The target was a bacterial copper chaperone.

Target sequence: MASRIIRLKIDGMTCMNCAGAVVNAVASLSGIKNPKVHLEDQAVVLELDEERTSKDEVVAAIERQGYDVLAIEDVQ

Starting nanobody (numbered sequentially along the chain): QVQLVESGGGSVQAGGSLRLSCAASGSDIHKYVVGWYRQAPGKQRELVAAIFNYDITSYADFVKGRFTISRDNAKNTVYLQMNSLKPEDTAVYYCKAEKASARHPPEAEYYWGQGTQVTVSS

This is the structural model for those sequences.
């Protein structure tokens, strides 16, 4: 019930090495499941267990790598 | 220094399958983001698929569902399983390994293979 699928639009994630840094940052968080990278859209889609990891923690982890989270959307 | 050697290319009829291999030496492939790119004559080189840490993957829209990227760390090799091949898939396929980097990195660290030709006949 606490898990949801979100899509994060990430400015600057235009290449494989950039996406790799974002993946490393988010995949280390305990509440993240099944992250997928969509380089053509500069987006990451993932399952978030908000009881373990908050949206703010996800954003902070990505931004610590120097990339900006522009939007977060629920995926229907 | 890392060296990448592609293999598994060749000629196949439309609807057929091929498995490309990218064997690495000089370092462990798991330390890198690894991707397959392709370049058809007269076109720009384009990303086909990438594999990240935790076996997280990304596919270009045109290949998702037909191709599967995978990694075998024991063999220090990344694979691209290509099914349901179409003549449009005809290209030289290149393996690339590169370090993940924060935004605004210093000098990029990356390695390319020599490429392997894939030809799909109708």
């Amino acid at each position: 019930m606490a898990s949801r699928i979100i899509r994060l639009k990430i400015d600057g994630m235009t290449c494989m090495n950039c996406a790799g840094a974002v993946v490393n940052a988010v995949a280390s968080l305990s509440g993240i499941k099944n992250p997928k990278v969509h380089l053509e859209d500069q987006a990451v889609v993932l399952e978030l267990d908000e009881e373990r990891t908050s949206k703010d923690e996800v954003v902070a982890a990505i931004e610590r790598q120097g990339y900006d989270v522009l939007a977060i959307e629920d995926v229907q | 220094q890392v060296q990448l050697v592609e293999s598994g290319g060749g000629s196949v009829q439309a609807g057929g399958s091929l498995r490309l291999s990218c064997a690495a030496s000089g370092s462990d492939i798991h330390k890198y983001v690894v991707g397959w790119y392709r370049q058809a004559p007269g076109k720009q080189r384009e990303l086909v698929a990438a594999i990240f840490n935790y076996d997280i993957t990304s596919y270009a829209d045109f290949v998702k569902g037909r191709f599967t990227i995978s990694r075998d760390n024991a063999k220090n090799t990344v694979y691209l399983q290509m099914n349901s091949l179409k003549p449009e898939d005809t290209a030289v396929y290149y393996c690339k390994a590169e370090k993940a980097s924060a935004r605004h990195p210093p000098e990029a660290e990356y390695y390319w293979g020599q490429g392997t030709q894939v030809t799909v006949s109708s």

Nothing was measured in the laboratory; every structure and every effect described here was predicted by computer.

## Variant 1

Against the starting design, the first reference, S101A in CDR3 was predicted to leave binding essentially unchanged. Alanine replaced a side-chain hydrogen bond to target N17 with packing and kept the backbone bonds to target N17 and Y67. Binder E98 gained a bond to that asparagine, possibly compensating. The mutation was not retained.

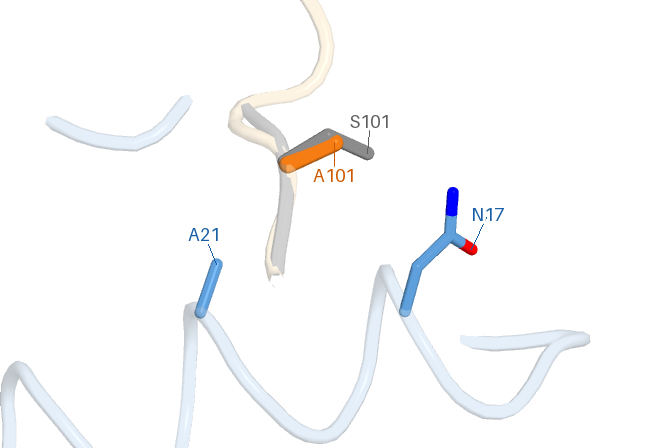
S101A near target N17 and A21, with the old side chain gray, the new one orange and target residues blue. Here and below, any dashes link polar atoms that lie close in one sampled model; the description keeps to bonds found in a majority of the models.

## Variant 2

With S58D in CDR2, the binder was expected to outbind the reference. Serine had packed against target V37 and hydrogen-bonded to its backbone. Aspartate kept the packing, added contact with target H38 and bonded instead to the backbone of target L39. Its longer, hydrogen-bond-accepting side chain probably suited this stretch better. This variant became the reference.

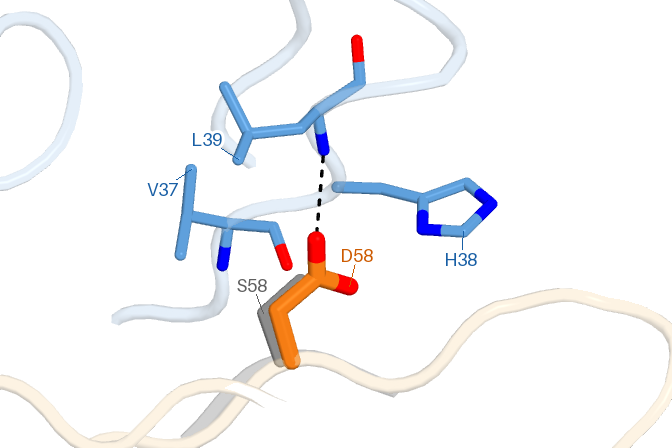
S58D beside target V37, H38 and L39.

## Variant 3

D58V in CDR2, with K96V and A102T in CDR3, amounted to a large predicted loss for binding, and no reliable complex emerged. Valine could not reproduce the bond from binder D58 to target L39, and shortening binder K96 may have withdrawn packing from target M16. Binder A102 had rested against target Q65. The individual effects could not be separated.

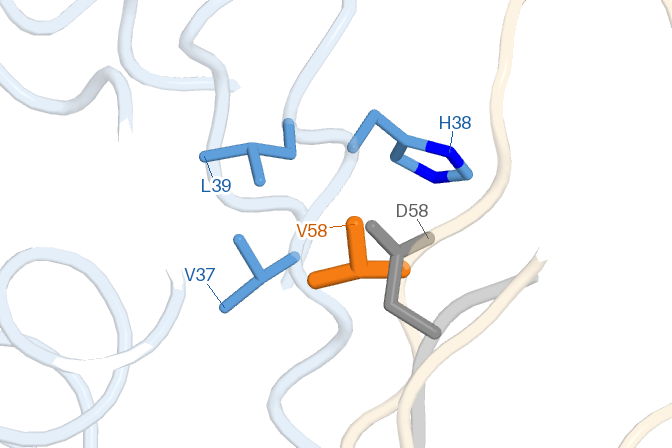
D58V beside target V37, H38 and L39.

## Variant 4

Once Y54H in CDR2 and E98L and S101H in CDR3 were made, the predicted grip was far looser than that of the reference. The binder could not be placed with confidence. Previously, position 54 had packed against target A27, while 98 and 101 had met target N17. Crowding or altered polarity around that asparagine was plausible, but no single cause was established.

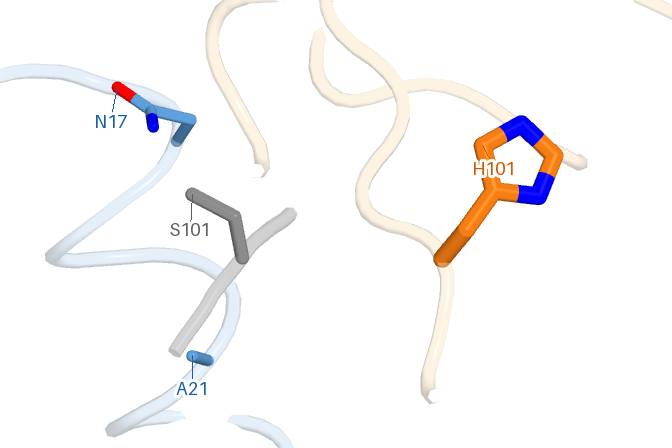
S101H near target N17 and A21, with the variant laid onto the earlier design's pose.

## Variant 5

Against the reference, F52M in CDR2 was predicted to yield a much poorer binder, with no dependable binding mode. Phenylalanine had spanned target M16, A19, G20, V23 and V37, a largely nonpolar patch. Methionine is also hydrophobic, but its flexible chain probably could not replace a broad, rigid ring.

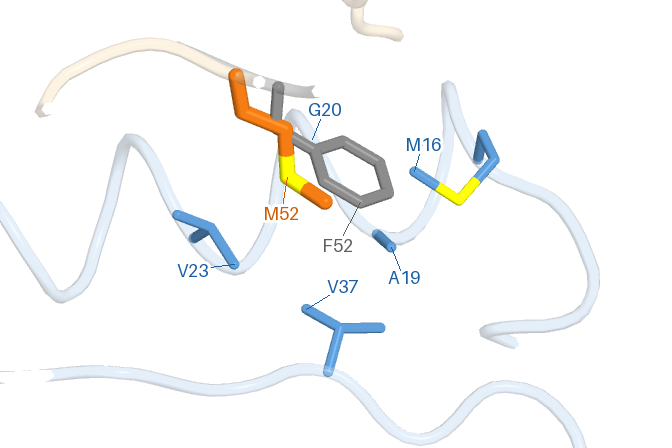
F52M among target M16, A19, G20, V23 and V37.

## Variant 6

With S101R included, the binder was expected to underperform the reference. Like alanine, arginine kept the backbone bonds to target N17 and Y67 and exchanged the side-chain bond for packing. However, binder framework residue Y37 lost contact with target M16. Since alanine had been tolerated, added bulk or charge was a likelier cause than the missing hydroxyl.

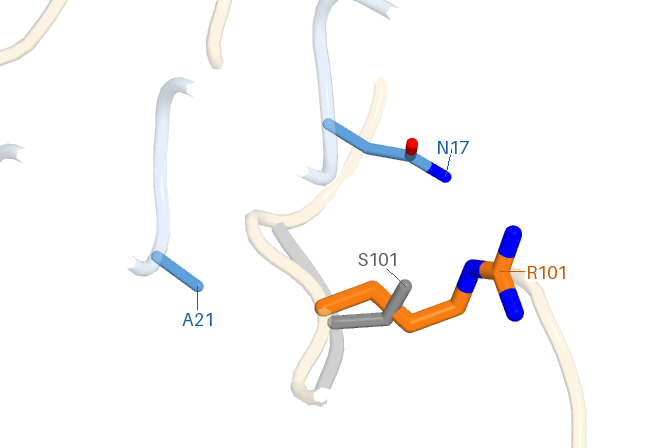
S101R near target N17 and A21.

## Variant 7

I56V in CDR2, with A100P and H104R in CDR3, was a predicted gain for binding. Valine kept the packing against target V23 and P35 and added target K36 and V37. Proline lay against the helical target residues G20 and A21, as alanine had, and may have stiffened the loop. R104 grazed target Q65 and G66, whereas histidine had made no consistent contact. Binder S101 also shifted from side-chain bonding to packing at target N17. No mutation could be credited individually, and all three joined S58D in the new reference.

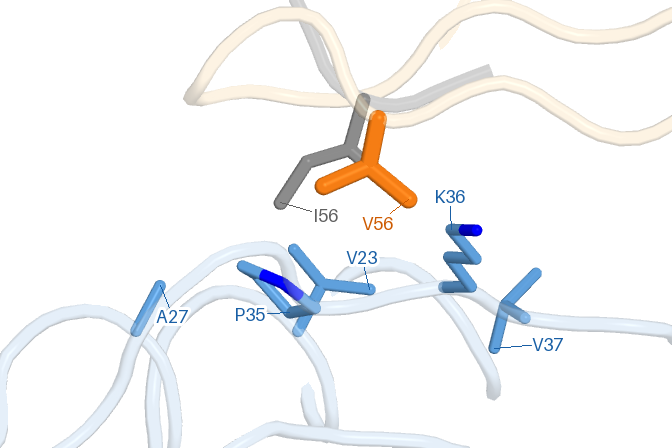
I56V near target V23, A27, P35, K36 and V37.

## Variant 8

Once A102R, R103G and E107R were made in CDR3, the modelled grip was looser than that of the reference. Glycine kept its backbone bonds but lacked the salt bridges from binder R103 to target D11 and D68, and its packing against target G66 and Y67. Binder R104 took over only one bridge, to target D11. Position 102 still met target Q65, and 107 still only brushed target N17. Binder L47, D58 and D61 also lost contacts. The missing arginine was a plausible cause, though not isolated here.

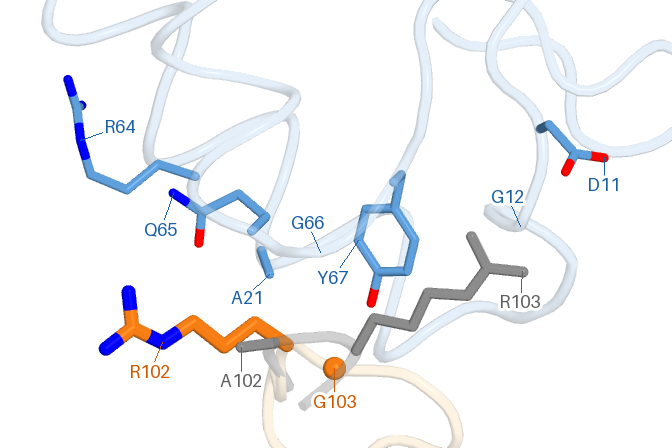
R103G and A102R near target D11, Q65, G66 and Y67.

## Variant 9

Against the reference, H30S in CDR1 with K99R and A102R in CDR3 was predicted to leave binding about the same. Position 30 had no stable contact in either form, 99 still skimmed target N17, and 102 still packed against target Q65. These side chains appeared peripheral, and the reference was kept.

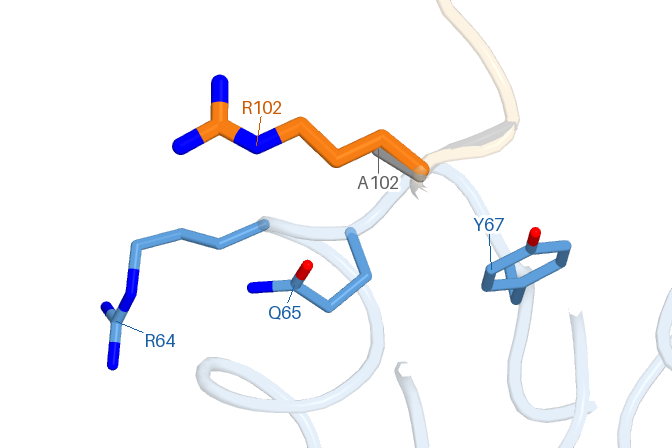
A102R near target R64, Q65 and Y67.

## Variant 10

With Y59R in CDR2 and E98L and P100T in CDR3, the binder was expected to fall far short of the reference. No credible complex was obtained. Binder Y59 had only grazed target H38, but E98 had packed against target M16 and N17, and P100 against target G20 and A21. E98L had now appeared in two heavily penalized combinations, which raised suspicion without proving it responsible.

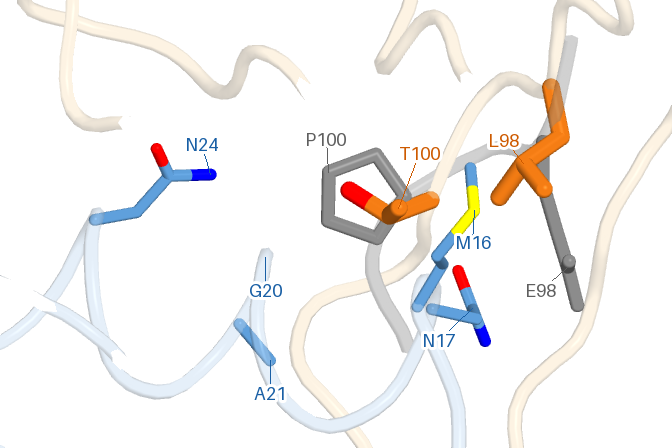
P100T and E98L near target M16, N17, G20 and A21.

## Variant 11

R103G alone was a predicted loss for binding. The backbone bonds to target Q65 and Y67 survived, but both salt bridges and the side-chain packing disappeared, and binder S101 lost contacts with target N17 and Y67. Binder R104 again bridged to target D11, apparently an incomplete substitute for an arginine that engaged two aspartates. This mutation could therefore have accounted for the decline in variant 8.

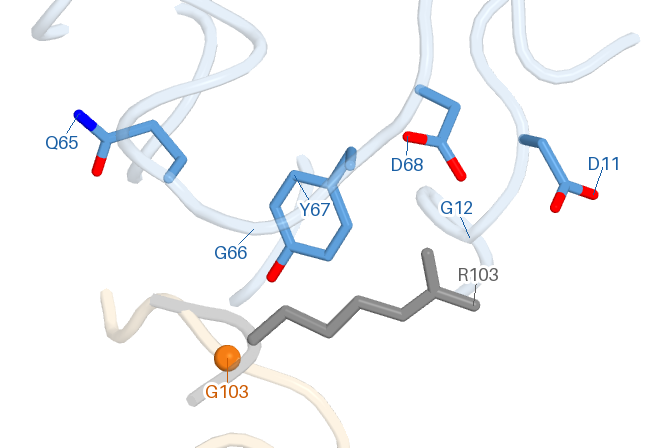
R103G near target D11, Q65, G66, Y67 and D68.

## Variant 12

Once K99R alone was made, the predicted grip was about as tight as that of the reference. Both side chains are long and positive, and both made only glancing contact with target N17, so the exchange probably offered nothing new. It was not retained.

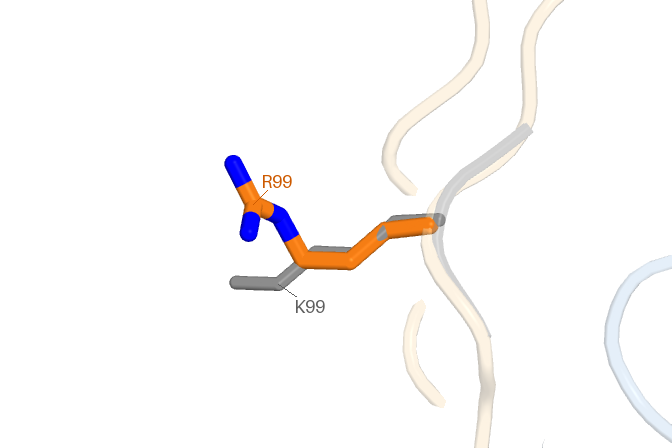
K99R, with no target residue close enough to be drawn.

## Variant 13

Against the reference, F52V was predicted to produce a far weaker binder, whose placement was uncertain. Valine preserved hydrophobicity but was probably too short to cover the patch from target M16 to V23 and V37. As with methionine, nonpolar character alone seemed insufficient.

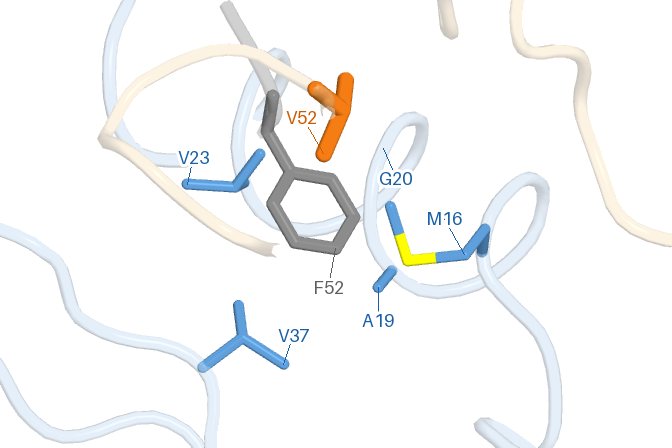
F52V among target M16, A19, G20, V23 and V37.

## Variant 14

With A102R alone, the binder was expected to track the reference closely. Arginine kept the packing against target Q65 and added a hydrogen bond to the backbone of target R64, while binder S101 returned from packing to side-chain bonding at target N17. The added bonds brought no evident benefit, and the reference stood.

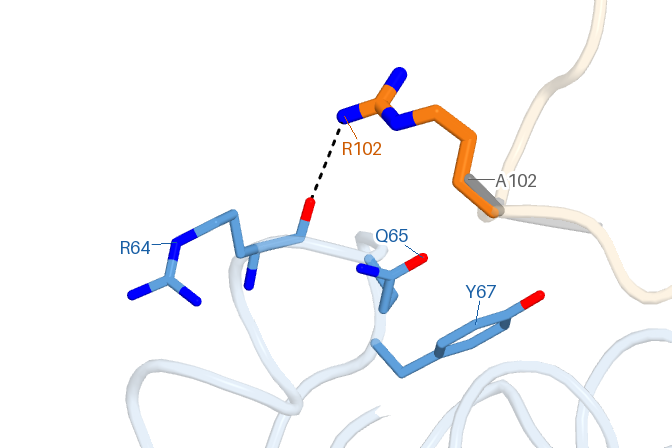
A102R near target R64, Q65 and Y67.

## Variant 15

G35L in CDR1, Y59G in CDR2 and K96R in CDR3 together were a large predicted loss for binding, leaving no trustworthy complex. Binder G35 had lightly touched target M16 and K96 had packed against it, so enlarging both may have crowded the methionine. Removing the ring of binder Y59, marginally in contact with target H38, could also have unsettled the nanobody itself. The causes remained unresolved.

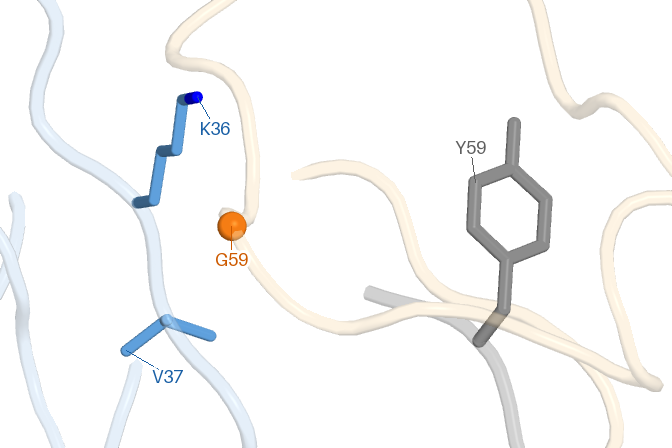
Y59G near target K36 and V37, with the variant laid onto the earlier design's pose.

## Variant 16

Once F52Q was made, the computed grip was far looser than that of the reference, and no convincing arrangement was found. Glutamine offered a flexible, polar side chain to the nonpolar surface around target A19, V23 and V37. Together with the methionine and valine results, this suggested a need for the size and flat shape of the ring.

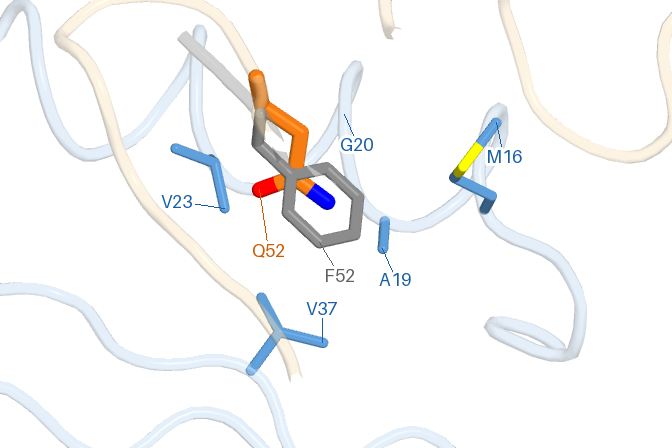
F52Q among target M16, A19, G20, V23 and V37.

## Variant 17

Against the reference, P100D was predicted to give a much poorer binder. Aspartate hydrogen-bonded to target N24 but gave up the packing against target G20 and A21. Binder S101 lost its backbone bond to target N17, L47 its contact with target M16, and D58 its bond to target H38. New contacts from binder T57 and R104 did not compensate. A charged group probably fitted poorly on a helix face that had accommodated alanine and proline.

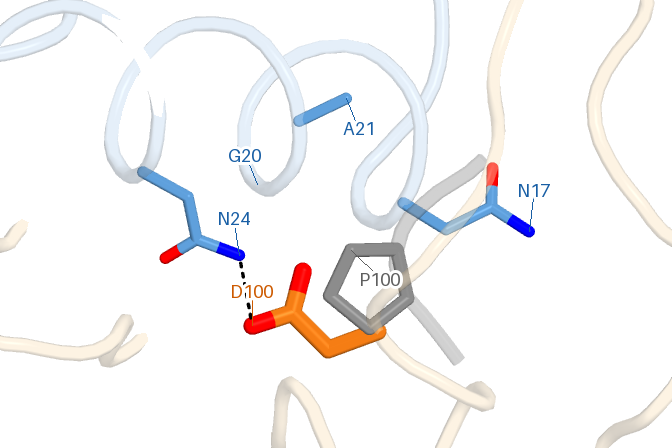
P100D near target N17, G20, A21 and N24.

## Variant 18

With Y54F, E98A and S101Y included, the binder was expected to underperform the reference by a wide margin. Position 54 still packed against target A27, and 98 against target M16 and N17. Y101 reached target C18 but lost the backbone bond to target Y67. Binder K99 and E109 gained backbone bonds to target N17, yet L47 and F52 lost target M16, and D58 lost its bond to target H38. Bulk at 101 may have displaced the binder, consistent with variant 6, although the other mutations could have contributed.

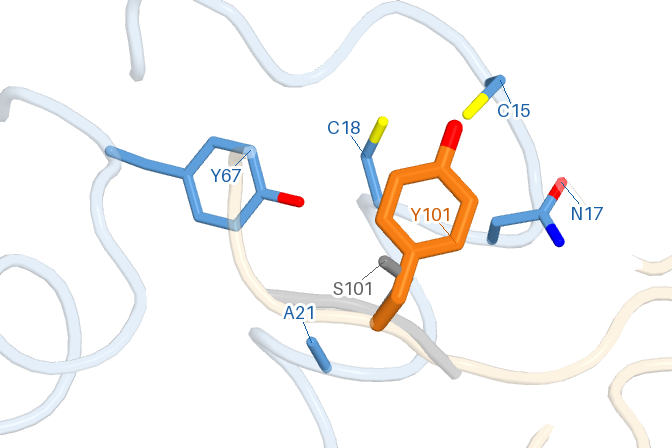
S101Y near target C15, N17, C18, A21 and Y67.

## Final design

The best design was variant 7, carrying I56V, S58D, A100P and H104R. It had a confidently modelled interface and was predicted to bind far better than the starting nanobody.

Final sequence: QVQLVESGGGSVQAGGSLRLSCAASGSDIHKYVVGWYRQAPGKQRELVAAIFNYDVTDYADFVKGRFTISRDNAKNTVYLQMNSLKPEDTAVYYCKAEKPSARRPPEAEYYWGQGTQVTVSS

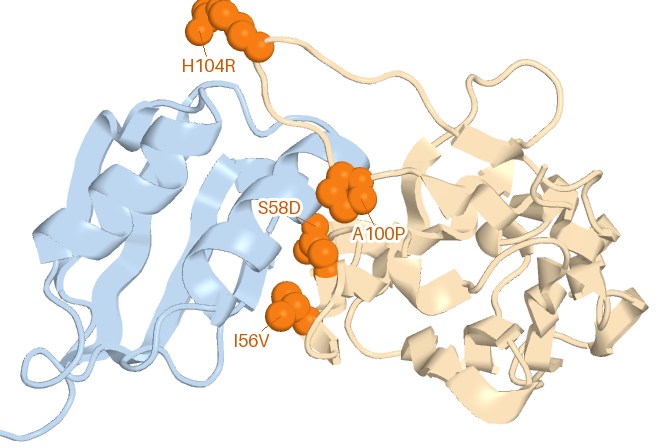
The final complex, with the target pale blue, the binder pale orange and side chains that differ from the start shown as orange spheres.

The predictions favored a binder that surrounded target M16, here with V33, Y37, L47, A50, F52, K96 and E98. Phenylalanine at 52, which also covered the adjacent nonpolar patch, tolerated none of the replacements tried. Along target P35 to L39, the preferred design had a compact hydrophobic residue at 56 and aspartate at 58. In CDR3, the predictions favored a small nonpolar residue at 100 against target G20 and A21, a small residue at 101 preserving the backbone bonds to target N17 and Y67, and arginine at 103 pairing with target D11 and D68.

Binder positions 99 and 102 accepted arginine without predicted benefit. The predictions argued against losing the ring at 52, placing negative charge at 100, adding a large side chain at 101 or removing the arginine at 103. Changes at 35, 96 and 98, beside target M16, also warranted caution, although they were tested only in combinations.